Q: A helix on the target carries an arginine that meets an aspartate from the nanobody's CDR3. What are these two proteins?

A: The target is a polymerase beta nucleotidyltransferase domain-containing protein from Ectothiorhodospiraceae, possibly just one domain of it. All structures and binding effects here are predicted by computer, and none is measured.

Q: The target sequence is: MILEMSDSPLATLLRTRLAEQDAVIAAYLFGSHARGEAGPDSDIDLAVLTTEPMSRSLLDPLARLEMDLSDTPGRRVDLVDLHSAPPDLVHRILRDGHLLLDRDPDRRAVFEVAARNAYFDVLPYLQEYRRGARSH

The starting nanobody is: QVQLVESGGGLVQAGGSLRLSCAASGIPIRFYPMAWYRQDPGKQRALVARISRGGRTTYDDSVKGRFTISRDNAKNTVHLQMNSLKPEDTAVYYCNADPGGDGDDYWGQGTQVTVSS

Backbone model:
Amino acid sequence: MILEMSDSPLATLLRTRLAEQDAVIAAYLFGSHARGEAGPDSDIDLAVLTTEPMSRSLLDPLARLEMDLSDTPGRRVDLVDLHSAPPDLVHRILRDGHLLLDRDPDRRAVFEVAARNAYFDVLPYLQEYRRGARSH
Amino acid sequence: QVQLVESGGGLVQAGGSLRLSCAASGIPIRFYPMAWYRQDPGKQRALVARISRGGRTTYDDSVKGRFTISRDNAKNTVHLQMNSLKPEDTAVYYCNADPGGDGDDYWGQGTQVTVSS
């Protein structure tokens, strides 16, 4: 299921600017803006899936995009590269985030399956950790 | 394996200072909002200070101007500088990393801060 932000001016701006980067396969809005909890000073949290992981040349365009979008008054954009993000964060982005751009649905689906498998590999340790933190 | 380890707590006289540290392993903290919480006996944990991935900070009103949260992503550490301490600041302080969503946070084991009059 694809969830959309109600075509707000912010969502339109973000989608347009992300689409200018040919290497971006998919992009998600997450964090407080995705949850409807954003305040006037909240960062804009974006996650991107790119054609190649950890590419230096790809990182340069994403860093520039982050800077360009952060020119919006009162708004700072914080980009996350989905190839480098920890499995628990990726899982939350895919579960709760809003898809802004989907240029290659097949490659996105392959990524999502891999991310789910990586999350399940760490899930037992996360559950043990959370039980320990609650039981002091 | 994920681990958050707090240090720097202890006994201090009112008006004094402490610097709490949180060393993280098993997760690169640059991806997470980080926070310090406190817990009084028999109460739920309460937010003291929060720092976003991008470095924006927010504070509980009772500590504004006295406490400063900071992060060092290269060293994978978070700090809470606690100045002008009051007896009311006595509590167990916990480091927190928030991946987002409900109930899935990473927590440290806590460090005791005791402020004597």
């Amino acid at each position: 299921m694809i969830l959309e932000m109600s075509d707000s001016p912010l969502a339109t701006l973000l989608r347009t600017r992300l689409a200018e980067q040919d290497a971006v396969i998919a992009a998600y809005l997450f964090g407080s803006h995705a949850r409807g909890e954003a305040g006037p000073d909240s960062d804009i949290d974006l996650a991107v899936l790119t054609t190649e992981p950890m590419s230096r040349s790809l990182l340069d365009p994403l860093a520039r995009l982050e800077m360009d979008l952060s020119d919006t008054p009162g708004r700072r954009v914080d980009l996350v590269d989905l190839h480098s993000a920890p499995p628990d964060l990726v899982h939350r982005i895919l579960r709760d985030g809003h898809l802004l751009l989907d240029r290659d649905p097949d490659r996105r689906a392959v990524f999502e399956v891999a991310a789910r498998n990586a999350y399940f590999d760490v899930l037992p340790y996360l559950q043990e950790y959370r039980r320990g933190a609650r039981s002091h | 394996q994920v681990q958050l380890v707090e240090s720097g707590g202890g006994l201090v006289q009112a008006g004094g200072s402490l610097r709490l540290s949180c060393a993280a392993s098993g997760i690169p903290i640059r991806f997470y909002p980080m926070a310090w919480y406190r817990q009084d006996p028999g109460k739920q944990r309460a937010l003291v200070a929060r720092i976003s991935r991008g470095g924006r900070t927010t504070y509980d009103d009772s500590v504004k101007g006295r406490f400063t949260i900071s992060r060092d992503n290269a060293k994978n550490t978070v700090h809470l500088q606690m100045n002008s301490l009051k007896p009311e600041d006595t509590a167990v302080y916990y480091c927190n990393a928030d991946p987002g969503g409900d109930g899935d946070d990473y927590w440290g084991q806590g460090t005791q801060v005791t402020v004597s009059s």

How do they meet?

A: With each chain numbered sequentially, not by an antibody scheme, that arginine is the target's Arg92. CDR1 lies against the target's Pro86, CDR2 faces its Asp43 and Asp45, and CDR3 reaches its Asp88 and Tyr129. Each round modifies the incumbent, the best design so far, and is judged against it.

Q: The first replacement is D104L. In CDR3, Asp104 packs against the target's Arg92 and Arg130 and forms salt bridges with both. What happens?

A: Predicted affinity decreases. No reliable pose emerges, perhaps because leucine offers the two arginines no complementary charge.

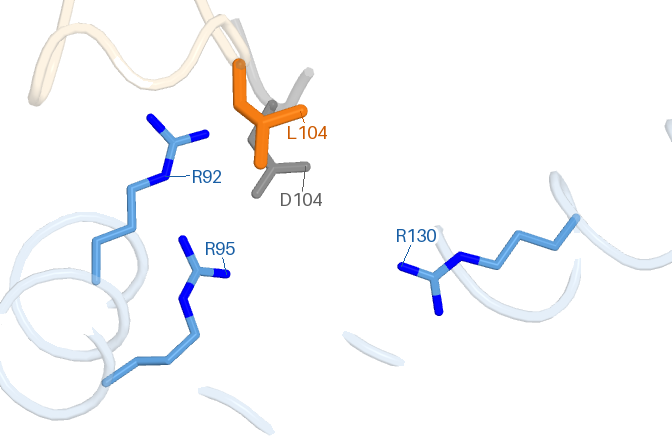
D104L near the target's Arg92, Arg95 and Arg130, with the old side chain gray, the new one orange and target residues blue. These views use one predicted model apiece and draw its polar contacts as dashes; some don't hold up in repeat predictions, and the text doesn't count them.

Q: What about R53E? Arg53, in CDR2, rests on the target's Phe30 and pairs with its Asp45.

A: It scores far below the incumbent. Its placement is uncertain, but glutamate would probably turn the attraction to Asp45 into repulsion.

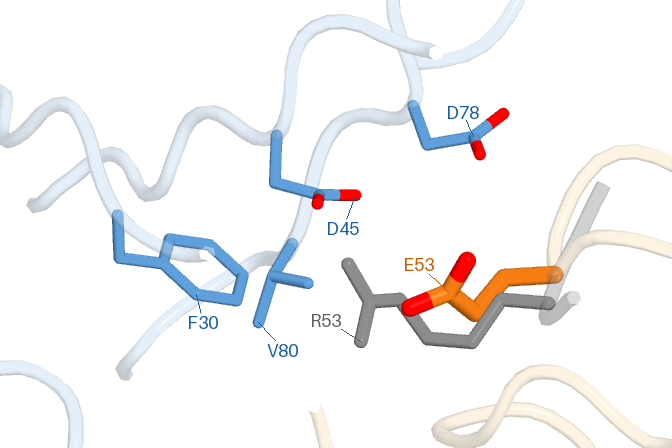
R53E with the target's Phe30, Asp45, Asp78 and Val80.

Q: In P33I+P99L, CDR1's Pro33 has no consistent contact, while CDR3's Pro99 grazes the target's Asp88, Leu89 and Arg92. How does the pair fare?

A: It underperforms in silico, with no dependable pose. Prolines restrict the backbone, so the loops may loosen, though neither replacement can be singled out.

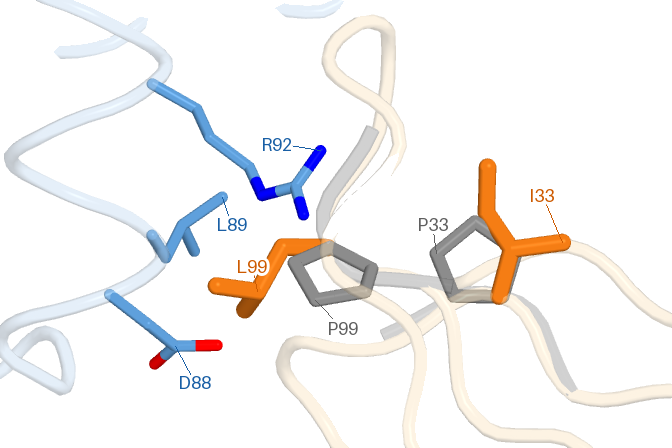
P33I+P99L overlaid on the incumbent's pose, near the target's Asp88, Leu89 and Arg92.

Q: Next is S52N+G100S. Ser52 in CDR2 hydrogen-bonds to the target's Asp43, and Gly100 in CDR3 just brushes its Arg92.

A: Predicted affinity increases, and this becomes the incumbent. Asn52 keeps the hydrogen bond and adds packing on the target's Asp78. Ser100 sits against the target's Phe30 and Arg92, its backbone bonding to Arg35.

The pose also shifts. The binder's Arg53 gains a backbone bond to the target's Asp78 and packing on Val80, while the binder's Arg56 nears the target's Arg76. In CDR1, Phe31 leaves the target's Val80 and Tyr32 leaves its Asp88. Slightly larger polar side chains may fill the site better, but the credit belongs to the pair.

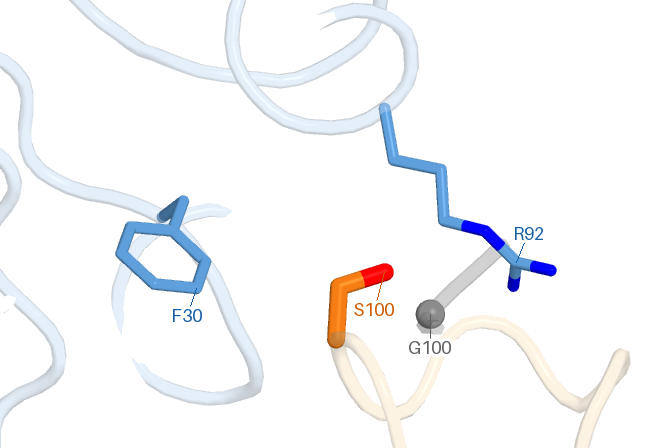
G100S beside the target's Phe30 and Arg92.

Q: And D102R? This CDR3 aspartate makes salt bridges with the target's Arg92 and Arg95, but also lies near its Asp96.

A: The variant underperforms badly in silico and has no trustworthy pose. Facing two arginines with a third likely costs more than relieving the repulsion from Asp96 could repay.

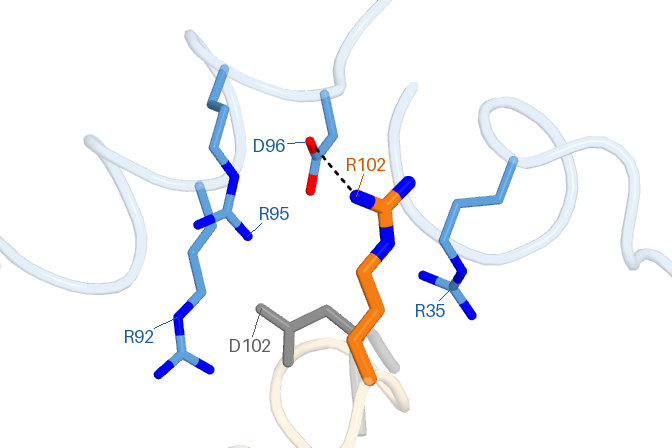
D102R among the target's Arg35, Arg92, Arg95 and Asp96.

Q: Y106F removes a hydroxyl in CDR3, where Tyr106 hydrogen-bonds to the target's Asp88 and leans on its Tyr129. What is the effect?

A: A large decrease in predicted affinity. Phe106 packs on the target's Leu126 and Tyr129 but cannot bond to Asp88. Elsewhere, the binder's Arg56 trades the target's Arg76 for Asp41, Asp104 gains packing on the target's Arg92, and Ser100 loses its packing. The hydroxyl may help hold this particular design in place.

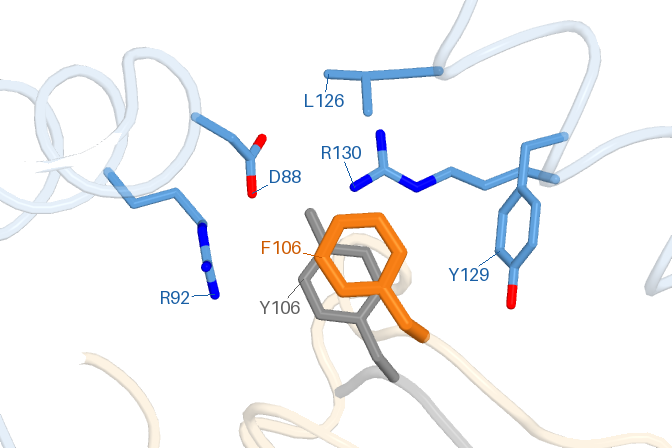
Y106F with the target's Asp88, Arg92, Leu126, Tyr129 and Arg130.

Q: Consider P33F+N52S. The binder's Pro33 now skims the target's Asp78, and Asn52 contacts both that residue and Asp43.

A: The pair scores well below the incumbent, without a credible pose. Serine is compatible with the starting pose, which casts some suspicion on the bulky phenylalanine, but the effects are not separated.

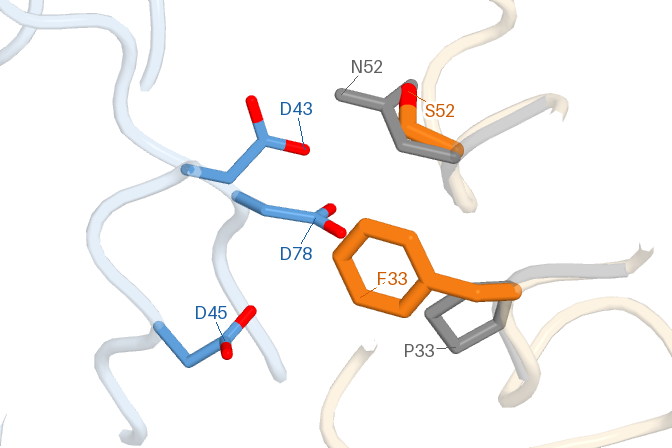
P33F+N52S overlaid on the incumbent's pose, by the target's Asp43, Asp45 and Asp78.

Q: What does R53L do? The binder's Arg53 now pairs with the target's Asp45 and Asp78, bonds to Asp78 through the backbone, and packs on Phe30 and Val80.

A: Predicted affinity decreases sharply, and the pose is unresolved. Leucine is hydrophobic but cannot pair with aspartates. Together with the glutamate result, this suggests the position needs positive charge.

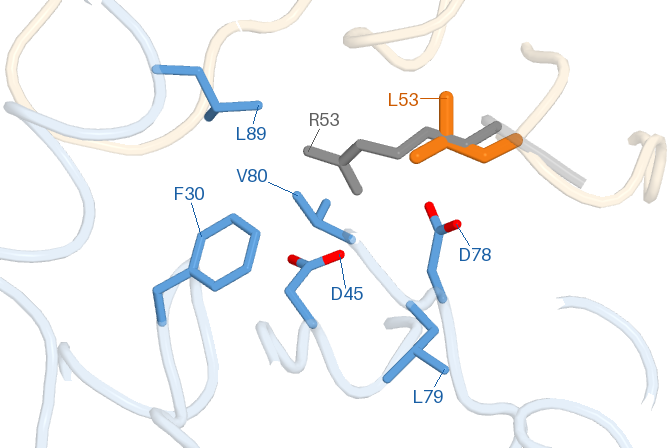
R53L overlaid on the incumbent's pose, near the target's Phe30, Asp45, Asp78 and Val80.

Q: Now R56Y, in CDR2. The binder's Arg56 has a salt bridge to the target's Asp43 and presses against its likewise positive Arg76.

A: This outperforms the incumbent in silico and takes its place. Tyr56 packs on Arg76 and hydrogen-bonds to it. Swapping repulsion for an aromatic ring, a good partner for arginine, apparently outweighs the lost salt bridge.

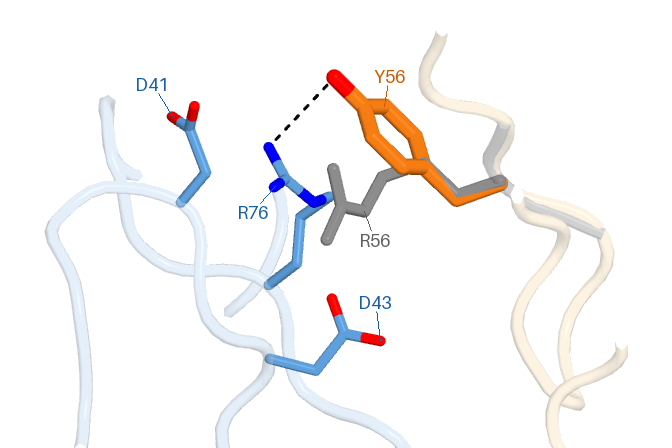
R56Y with the target's Asp41, Asp43 and Arg76.

Q: R50G takes the side chain off another CDR2 arginine, which pairs with the target's Asp43. Where does that land?

A: Far below the incumbent, with no settled pose. With Tyr56 in place, Arg50 supplies the remaining salt bridge to Asp43, so its loss probably matters. Glycine may also weaken the local fold.

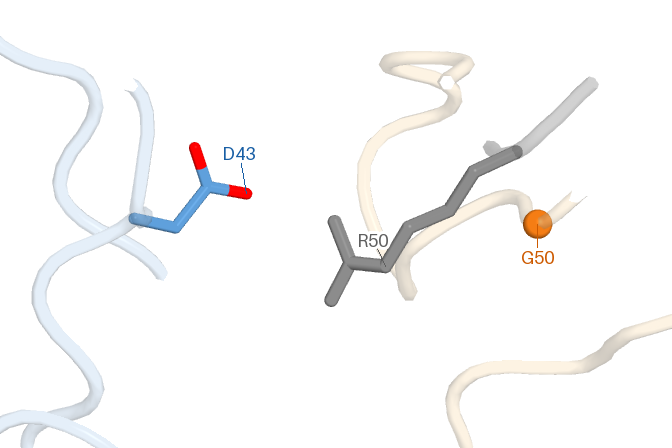
R50G beside the target's Asp43.

Q: How about Y32F, where the CDR1 tyrosine rests on the target's Pro86?

A: Predicted affinity decreases steeply, and no pose can be trusted. The contacts do not explain this, since phenylalanine retains the ring.

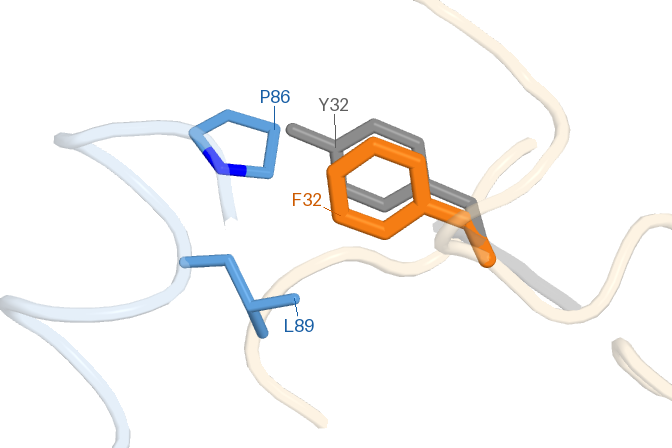
Y32F overlaid on the incumbent's pose, near the target's Pro86 and Leu89.

Q: Y56L replaces the binder tyrosine that packs on and hydrogen-bonds to the target's Arg76. What follows?

A: It scores below the incumbent. Leu56 still touches Arg76, but without the hydrogen bond. Removing positive charge therefore seems only part of tyrosine's advantage, with its ring or hydroxyl contributing too.

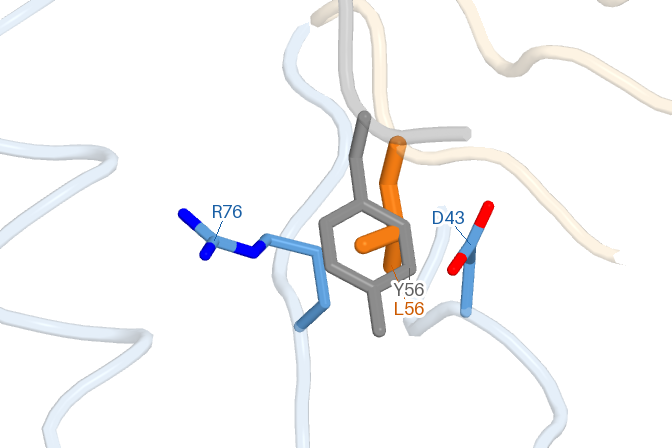
Y56L with the target's Asp43 and Arg76.

Q: Take D105N+Y106H, in CDR3. Asp105 has only glancing contact with the target's Tyr129, while Tyr106 packs on it and bonds to the target's Asp88.

A: In silico, it underperforms by a wide margin. Neither new residue holds a stable contact, and the binder's Pro28, Pro99 and Ser100 lose packing on the target's Pro86, Arg92 and Phe30, respectively. The smaller ring, the lost charge or both could be responsible.

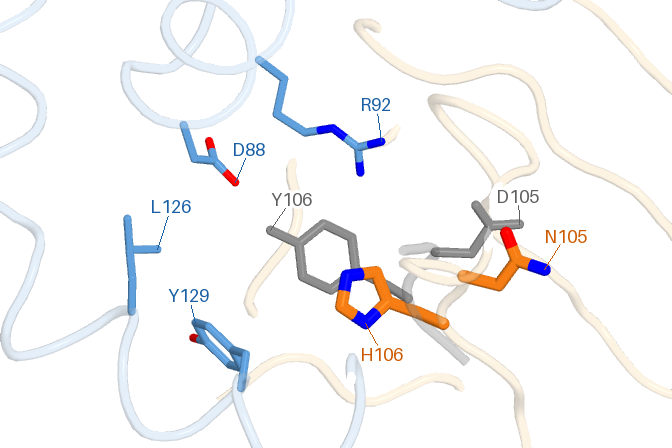
D105N+Y106H near the target's Asp88, Arg92, Leu126 and Tyr129.

Q: What about D104L in this incumbent, where the binder's Asp104 has a backbone hydrogen bond to the target's Arg92?

A: It scores far lower. Leu104 settles against the target's Arg130, Pro99 comes off the target's Arg92, and Ser100 loses the target's Phe30 and Arg35. Leucine has now lost in two settings, suggesting that aspartate suits these basic surroundings and supports the loop's shape.

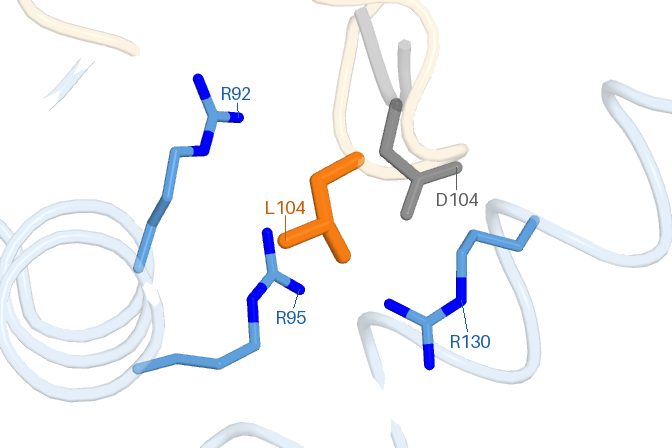
D104L with the target's Arg92, Arg95 and Arg130.

Q: And D105K alone, at the binder aspartate that grazes the target's Tyr129?

A: The decrease in predicted affinity is large. Lys105 finds no lasting partner, Ser100 loses packing on the target's Arg92, and the binder's Gly101 loses its backbone bond to the target's Arg35. The effect looks indirect, perhaps through the loop's conformation or net charge.

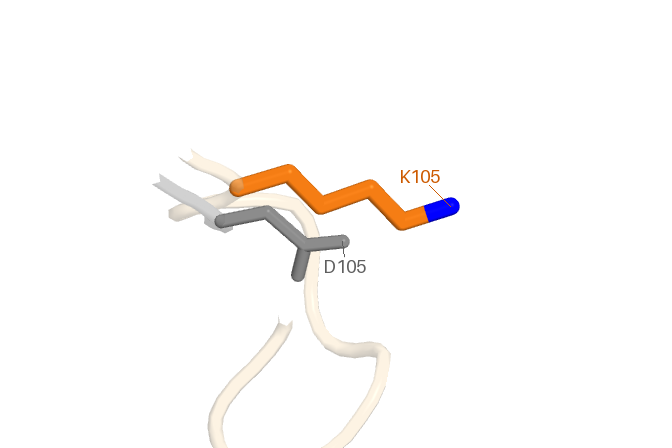
D105K, with no target residue close enough to be drawn.

Q: N52Y puts a ring where the binder's Asn52 bonds to the target's Asp43 and packs against both Asp43 and Asp78. How does it compare?

A: It underperforms heavily in silico, with no convincing pose. A space that accommodates serine or asparagine may be too tight for tyrosine.

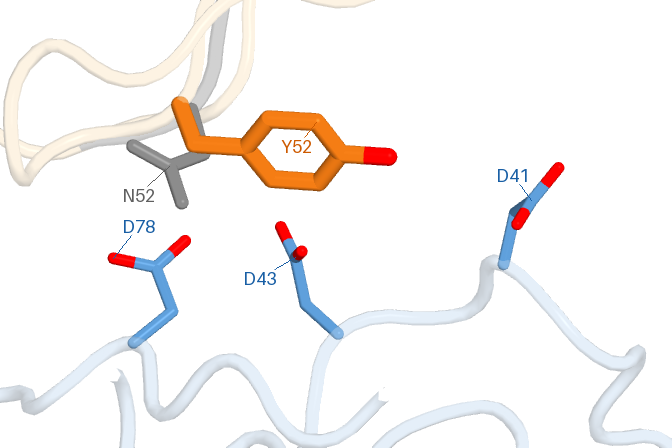
N52Y overlaid on the incumbent's pose, by the target's Asp41, Asp43 and Asp78.

Q: With F31S, the residue in question is a CDR1 phenylalanine lying across the target's Ser84, Ala85 and Pro86. What is predicted?

A: It scores above the incumbent and is carried forward. Ser31 touches only Pro86, so added contact does not explain the gain. A small polar residue may simply sit more easily against this target loop.

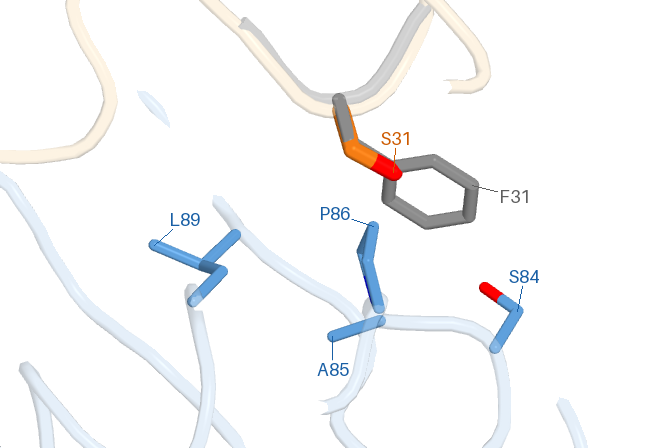
F31S with the target's Ser84, Ala85, Pro86 and Leu89.

Q: How does Y106F fare here? The binder's Tyr106 bonds to the target's Asp88 and packs on its Leu126 and Tyr129.

A: It scores about level, and the incumbent stays. Phe106 keeps both packing contacts and loses the hydrogen bond. Given the earlier large drop, the hydroxyl's value seems to depend on the rest of the interface.

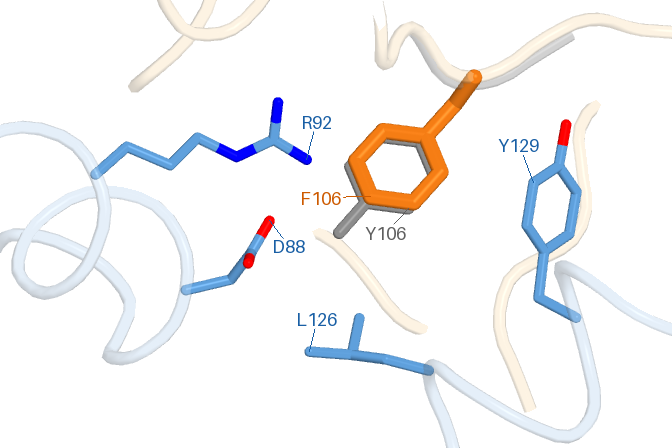
Y106F beside the target's Asp88, Arg92, Leu126 and Tyr129.

Q: Which design is best overall?

A: The one carrying F31S+S52N+R56Y+G100S. It scores far above the start, with a confidently predicted interface.

Its sequence is: QVQLVESGGGLVQAGGSLRLSCAASGIPIRSYPMAWYRQDPGKQRALVARINRGGYTTYDDSVKGRFTISRDNAKNTVHLQMNSLKPEDTAVYYCNADPSGDGDDYWGQGTQVTVSS

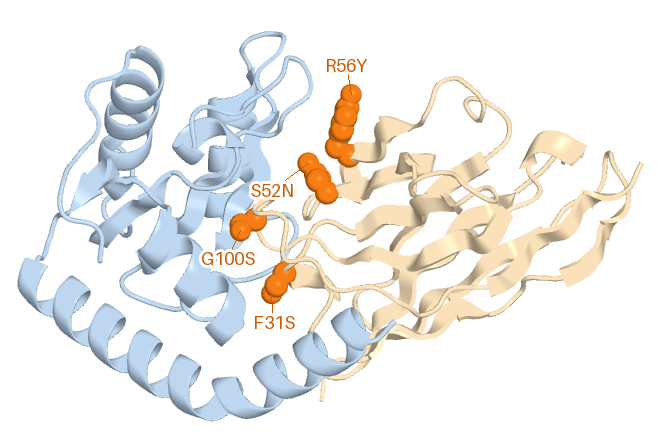
The final complex, with the target pale blue, the binder pale orange and side chains that differ from the start as orange spheres.

Q: What does this target want from a binder?

A: The predictions favor matching two oppositely charged patches. The target's Asp43, Asp45 and Asp78 call for the binder's Arg50 and Arg53, with compact, polar Asn52 alongside. Its basic patch around Arg92 and Arg95 suits the binder's Asp102 and Asp104, with Ser100, gained together with Asn52, packing nearby. The binder's Asp105 is worth keeping despite its scant contact.

Aromatic rings are favored selectively. Tyrosine at binder position 56 suits the target's Arg76, although the final model shows only packing there. Tyrosine at 106 reaches the target's Asp88, Leu126 and Tyr129, and is a safer choice than phenylalanine. Against the target's Pro86, the predictions prefer serine at binder position 31 and tyrosine at 32.

They disfavor reversing or removing the complementary charges, adding bulk at binder position 52, and placing arginine against the target's Arg76. Both variants that replace the binder's Pro33 also score lower, though each carries a second replacement.